An arginine on one of the target's helices stood out at this site, because the nanobody approached it with both framework and CDR3. The target was a putative secondary thiamine-phosphate synthase enzyme from Lactobacillales. Every structure here was predicted, and every binding outcome was computed from those models rather than measured.

The target sequence: MELYKQKFEVETLASQVSYHDITAQIRQAVSESEIREGLITVLTAHTTCSIFLEEYAHDKNEEGEDFLQADLNRVLDHIIPPHKASYQYQYPGPKHLEAVRTWSNPQDYLPHDSIEDLFNGDGHLRASLIGNHVAIDLSNGKLGLGKTGYVYFVDFDQTRERKRTYQVTIIGNR

The starting nanobody: QVQLVESGGGLVQPGRSLRLSCAASGYTKEIYYMAWYRQAPGKQRELVASILYVGLTYYADSVKGRFTISRDNGKNTVYLQMNSLKPEDTAVYYCNVNLTNYWGQGTQVTVSS

Computed backbone of the complex, before any changes:
């Protein structure tokens, strides 16, 4: 049994939920590992981000959004409304706000000089529902994604642009 | 232009009370977070108490049970009722809004016999 690990970065967007097809990066990691049979895990530790398997939908709306991604955003907006005002969520509370101030500088936690930069409760809750990882079968050097499966990294935090990381871990045999 | 004006400081004997106020002006958006900080000579500025728009509060351990923070959302004003004052409470008191690094001039509180 061999173990291979590789971290990747994704640049994500402010003011919109951004979905990133990371399937090619996972294939690159498999190729570099030389592992052909086993298990692939793809994980993120960012608490407002998720990783999931989904079909490539082909169609895009007038705004250029994939139909399934637009539909997911619409459903999520209905049940977990965008965090725009203080009354929508109990988060962030006073203890959390004091912790944030001790962790960083205003440039980091208020990049737009606005208290709404801290209103990302929707992002946290969405990530909790979707999950932060996938497991993928690896057989004959190929990802077990089925005919139409792709892996997406999503950043549900709309408050700022971020550099995010995810880790590909492969366990198996050559 | 954002302005913070602290008032209500003074010289008092131990065991007495003071009430501080801070008016915030020049804000066009909701003031979610309001807080009192204090800085004694030769020390770092430290949090005393904070209050959110919805009334949730937080207090430093050194002032719990003696100090009460409150706010008037209609006036964008935060208050600090300081009871049972001790010499250790001697400091310049500053208010802060929305966690910015913007600070007013502060108000001096001196507790001495």

Numbering ran sequentially along each chain, with no antibody scheme. That arginine, target R101, hydrogen-bonded to binder Y37 and N96 and to the backbone of binder L99 and T100. Nearby, CDR1 met the target's S86 loop and its hydrophobic L97, I115 and F119, while CDR2 lay over target P94. Each mutant was made from the best design so far, which I'll call the template, and all mutations were in the binder.

## Mutant 1

With L52K+N98L+L99V+T100L, computed binding went down sharply. In the template, L52 had rested on target G93 and P94, and L99 on target L97, R101 and Y109. The mutant had no reliable pose. A charge against proline or a shortened CDR3 side chain could have hurt, but the mutations could not be judged separately.

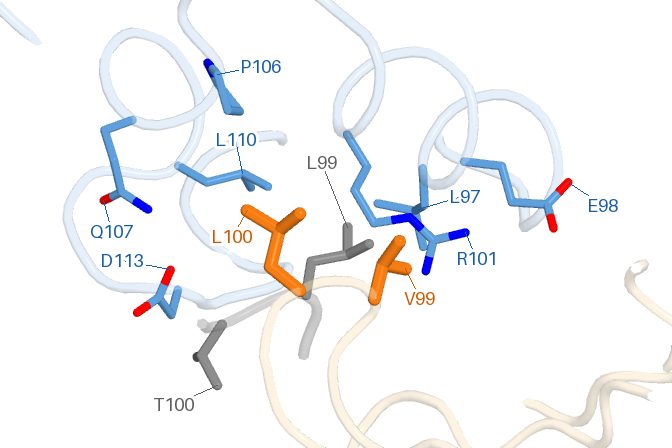
L99V+T100L near target L97, R101 and L110, with old side chains in gray, new ones in orange and target residues in blue. These views use one predicted model apiece and draw its polar contacts as dashes; a bond that most other predictions lack is treated as absent in the text.

## Mutant 2

V54I+L56I sent computed binding up, and this became the template. Binder V54 had made no lasting contact, whereas I54 reached target Y87. Position 56 stayed on target P94, and binder Y53 gained a contact with target S86. The extra carbon at 54 plausibly extended CDR2's nonpolar contact with the loop, though neither mutation was tested alone.

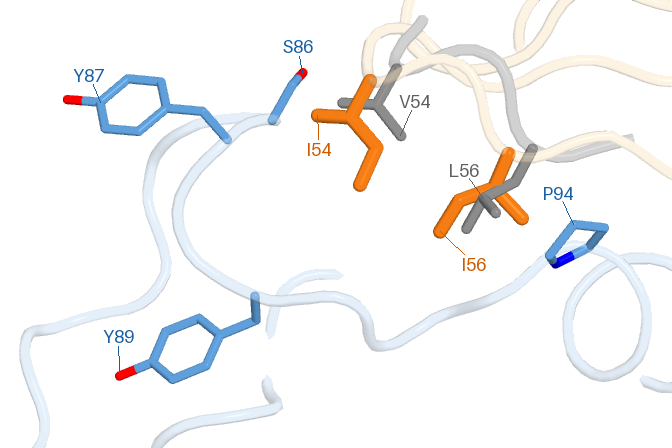
V54I+L56I beside target S86, Y87, Y89 and P94.

## Mutant 3

Next came E30S+L52D+N98D+L99G, and computed binding went far down. Binder E30 had hydrogen-bonded to target S86, while binder L52, N98 and L99 had touched largely nonpolar surface. No dependable complex emerged. Aspartate is costly to remove from water, and glycine has no side chain to pack, so several causes were possible.

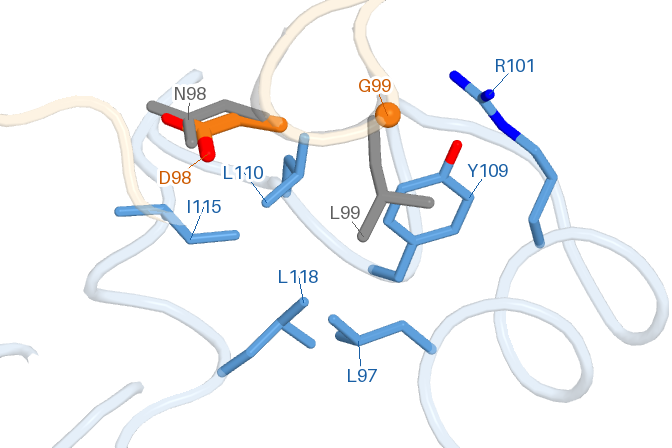
L99G+N98D laid onto the template's pose, near target L97, R101, Y109 and I115.

## Mutant 4

Y32R, on its own, took computed binding down steeply. The tyrosine had sat among target S86, P92, L97, I115 and F119, with a hydrogen bond to the P92 backbone. With arginine, the nanobody could not be placed confidently. In this template, a flexible, charged side chain apparently could not stand in for the ring.

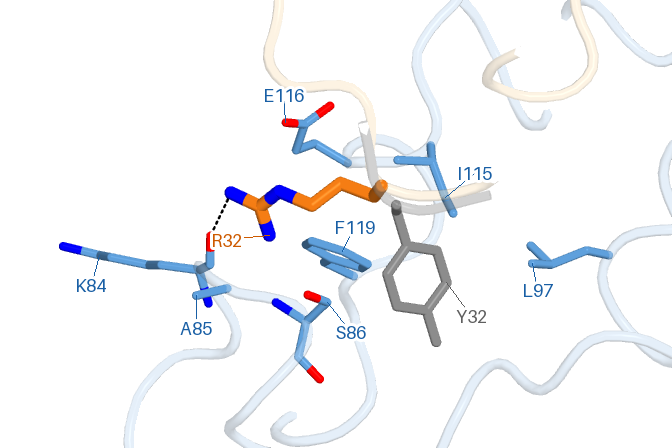
Y32R among target S86, L97, I115 and F119.

## Mutant 5

After T28D, computed binding went down. Neither the threonine nor the aspartate held a steady contact with the target, so the contacts did not explain this loss.

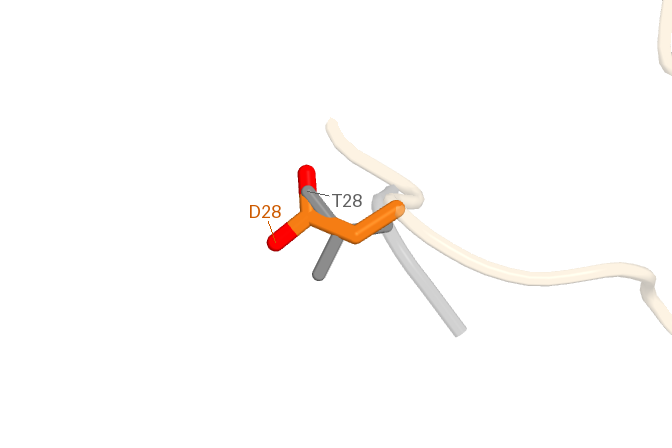
T28D, with no target residue close enough to be drawn.

## Mutant 6

L99I moved computed binding up, and the mutation was carried forward. Like leucine, isoleucine lay against target L97, R101 and Y109, and its backbone hydrogen-bonded to R101 and Y109. Since the partners were unchanged, I can only suggest that branching closer to the backbone improved the fit or steadied CDR3.

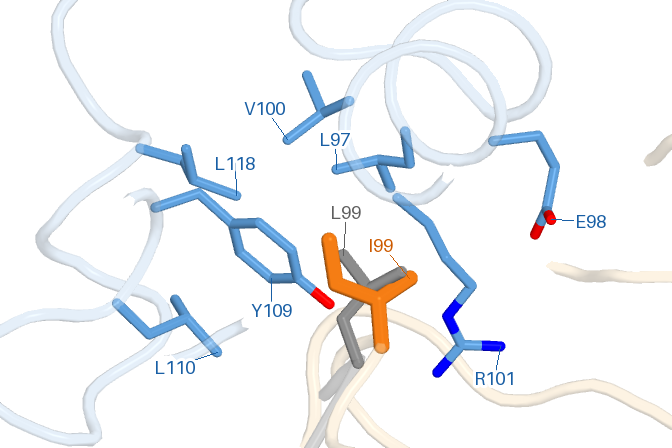
L99I against target L97, R101 and Y109.

## Mutant 7

For E30R+L52D+I54Y+I99L, computed binding went down heavily. The template had used E30 to bond with target S86, L52 to cover target G93 and P94, and I54 to touch target Y87 and Q90. The mutant's pose was too uncertain to read. It undid the favorable isoleucine at 99 and again put a charge at 52, and both may have contributed.

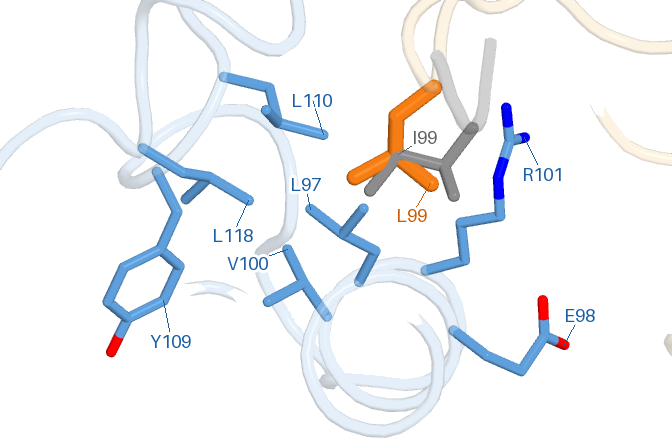
I99L beside target L97, R101 and Y109.

## Mutant 8

Y32N+I56L+N96Y+N98L drove computed binding far down. Binder Y32 had filled the space beside target L97 and F119, and binder N96 had hydrogen-bonded to target R101. No trustworthy pose showed what replaced those contacts. Shrinking the first residue and enlarging the second might have left a gap in one place and crowding in another.

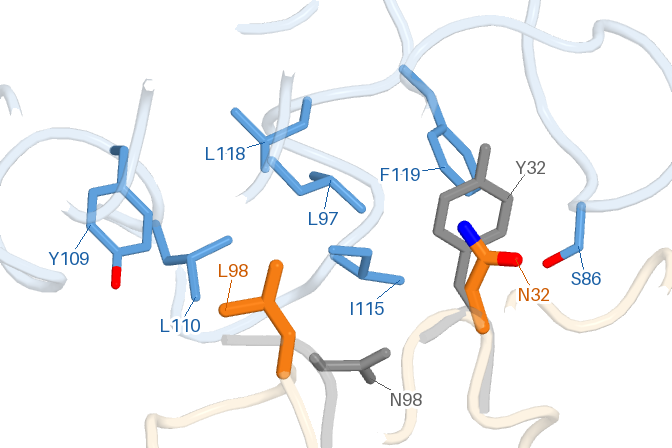
Y32N+N98L overlaid on the template's pose, near target S86, L97, I115 and F119.

## Mutant 9

With Y32D+Y33F+L52I+N98V, computed binding again went down sharply, and the complex was poorly defined. Aspartate removed the ring at binder position 32, and phenylalanine lacked the hydroxyl that let binder Y33 bond to target E98. Either loss was a reasonable suspect, as were the accompanying changes in shape.

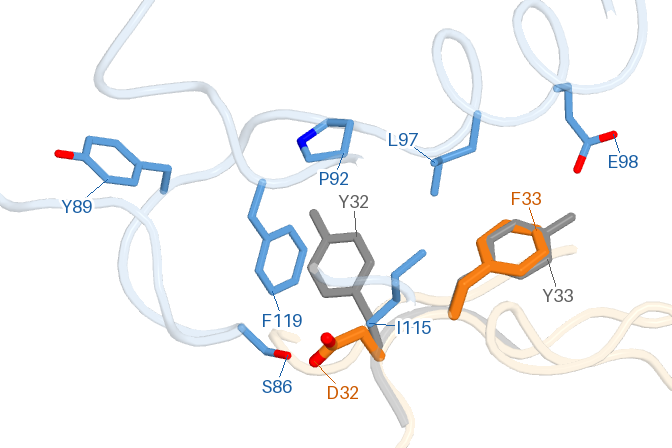
Y32D+Y33F laid onto the template's pose, near target P92, L97, E98 and F119.

## Mutant 10

Then came T28D+E30D+Y32R+Y58D. Computed binding went up, and all four mutations entered the template. Binder R32 gave up tyrosine's contact with target L97, but stayed against I115 and F119 and hydrogen-bonded to the backbone of target S86, Y89, Q90 and P92. Arginine's spread of donors is well suited to a loop's carbonyl oxygens.

Binder D30 kept the bonds to target S86, while D58 kept tyrosine's contacts with target P94 and K95 and added a salt bridge to K95. D28 still had no steady partner. Elsewhere, binder K29 lost a salt bridge to target E116 and touched S114, and binder Y33 settled against target E98.

Remember that Y32R alone had fared badly. Perhaps the shorter acid at 30 or the new salt bridge helped seat the arginine, though the backgrounds also differed at 28 and 99.

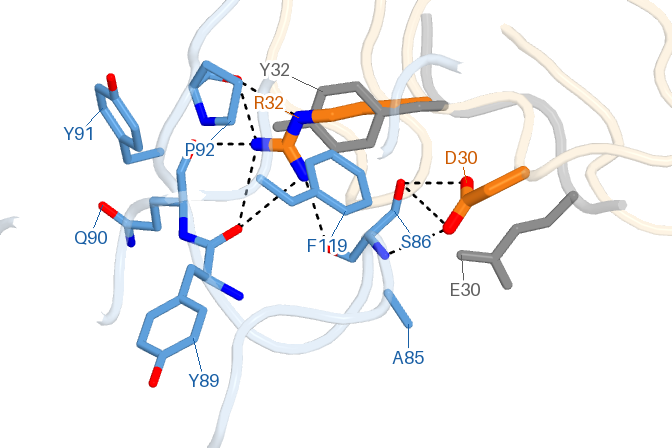
Y32R+E30D beside target S86, Y89, Q90, P92 and F119.

## Mutant 11

The reversal R32Y brought computed binding down a long way. Tyrosine regained target L97, but of the backbone hydrogen bonds it kept only that to P92. Binder D30 also lost its bonds to target S86. This single mutation showed that arginine mattered in this template, probably by holding the loop together with D30.

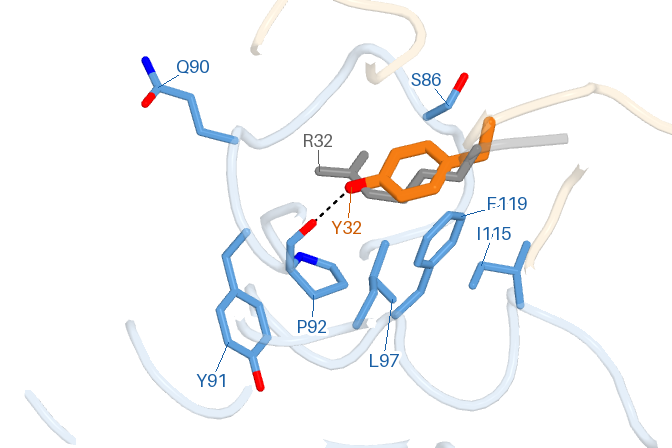
R32Y among target S86, Q90, P92, L97 and F119.

## Mutant 12

Under Y33W+N96G+I99V+N101F, computed binding went down steeply. Binder Y33 and N96 had hydrogen-bonded to target E98 and R101, respectively, and binder N101 had touched target P106. The mutant found no convincing placement. Losing polar partners for the helix while adding bulky rings was one possible reason.

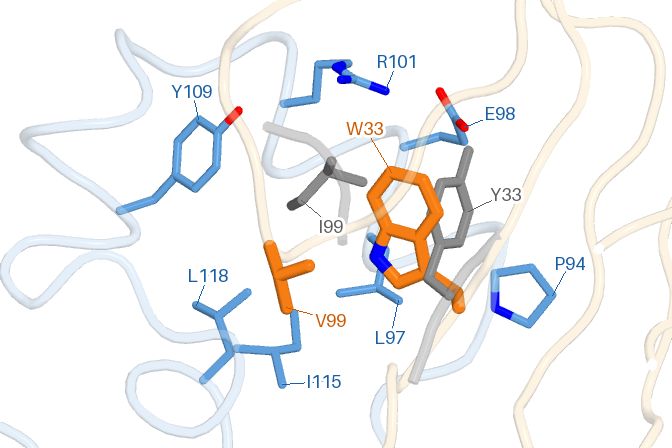
Y33W+I99V overlaid on the template's pose, near target L97, E98, R101 and Y109.

## Mutant 13

K29R+R32Y+D58Y+I99V sent computed binding down. Binder position 29 swapped a salt bridge with target D113 for one with E116, and Y58 lost the bridge to target K95. Y32 bonded to the backbone of target Q90 and P92 but not S86 or Y89, and binder D30 again lost its bonds to S86. V99 kept isoleucine's packing partners and added a backbone bond to target R101. The drop was smaller than for R32Y alone, so the other mutations together seemed to compensate in part.

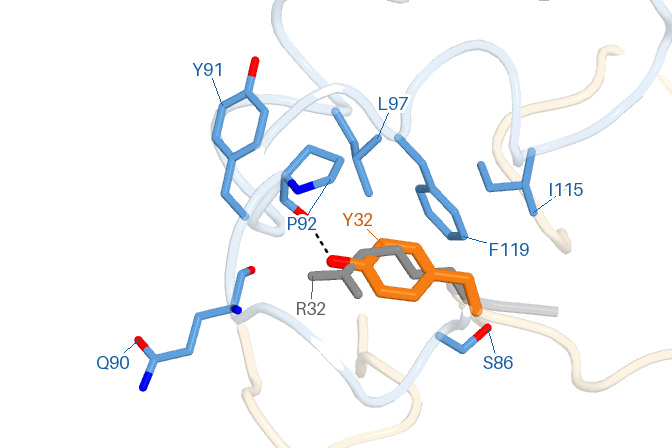
R32Y near target S86, Q90, P92 and I115.

## Mutant 14

With T57F alone, computed binding went far down. The threonine had only grazed target P94, and the mutant gave no reliable pose, so the contacts offered little explanation. A large ring there might have disturbed CDR2 and its contacting neighbors, I56 and D58.

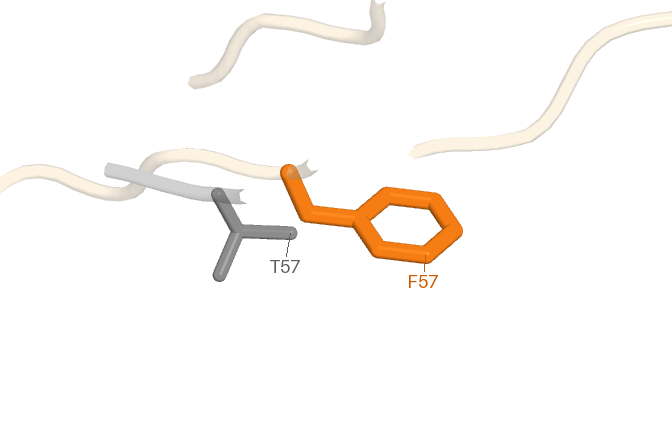
T57F, with no target residue near enough to be shown.

## Mutant 15

Y53W+Y102F pulled computed binding down sharply. Binder Y53 had leaned on target S86, and binder Y102 had hydrogen-bonded to target D113. The new contacts could not be assigned with confidence. Both positions stayed aromatic, but tryptophan's bulk or phenylalanine's missing hydroxyl may have been enough to unsettle the interface.

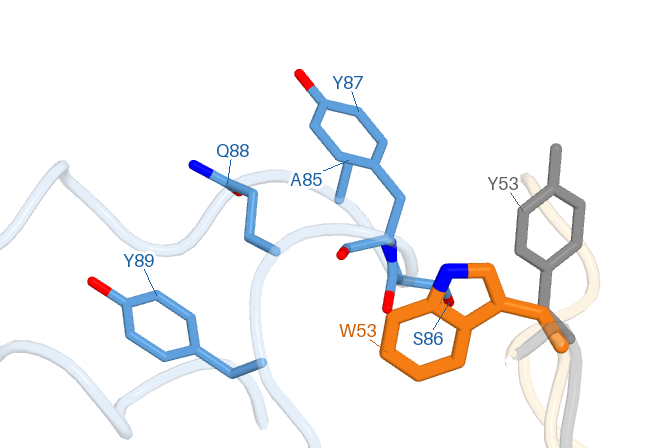
Y53W laid onto the template's pose, beside target S86, Y87 and Y89.

## Mutant 16

For R32V+Y33F+L52F+Y53F, computed binding went down by a wide margin, leaving no credible pose. Valine could not reproduce binder R32's bonds to the target loop, nor phenylalanine binder Y33's bond to target E98. Added hydrophobicity seemed a poor substitute for those polar contacts, although no single mutation could be blamed.

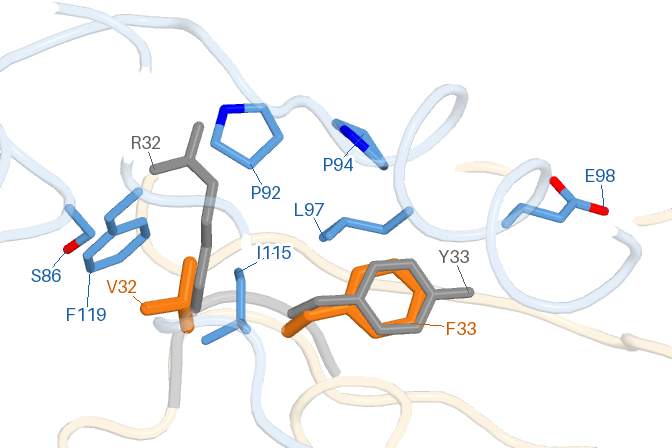
R32V+Y33F near target S86, P92, L97 and E98.

## Mutant 17

T100G took computed binding down heavily. Binder T100 had hydrogen-bonded to target R101 through its backbone, which glycine could in principle also do, yet the mutant had no well-defined pose. The threonine may have helped by restraining CDR3, and glycine would have loosened it.

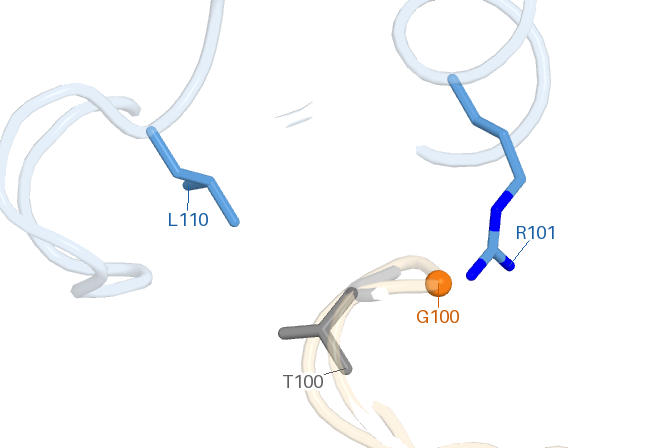
T100G overlaid on the template's pose, near target R101 and L110.

## The best design and what the predictions favored

The best design was mutant 10, which differed from the start by T28D+E30D+Y32R+V54I+L56I+Y58D+L99I. Its computed binding had gone far up from the starting nanobody's, and its interface was predicted with moderate confidence.

Its sequence: QVQLVESGGGLVQPGRSLRLSCAASGYDKDIRYMAWYRQAPGKQRELVASILYIGITDYADSVKGRFTISRDNGKNTVYLQMNSLKPEDTAVYYCNVNITNYWGQGTQVTVSS

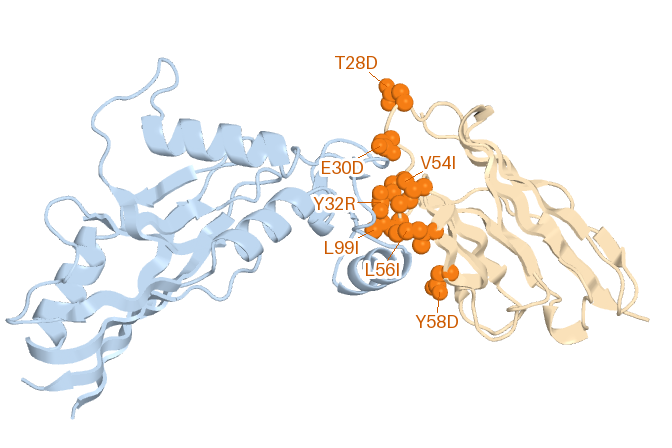
The whole final complex, with the target in pale blue, the binder in pale orange and side chains that differ from the start as orange spheres.

So what did this target want? Along its loop from S86 to P92, the predictions favored hydrogen bonds to the backbone, supplied by arginine at binder position 32 and aspartate at 30. That preference depended on context, since tyrosine did far better at 32 in an earlier template.

Over target Y87, G93 and P94, the favored design placed aliphatic side chains at binder 52, 54 and 56, with an acid at 58 facing target K95. Against target L97, R101 and Y109, isoleucine was preferred to leucine at binder 99. Target E98 and R101 kept polar partners in binder Y33, Y37, N96 and the T100 backbone, as target D113 did in binder K29 and Y102.

The predictions argued against glycine at binder 100 and phenylalanine at 57. Aspartate at 28 was unfavorable alone, even though the best design carried it. Charges at 52, small residues at 32 and loss of the hydroxyl at 33 or 102 also looked worth avoiding, though that evidence came only from combined mutations.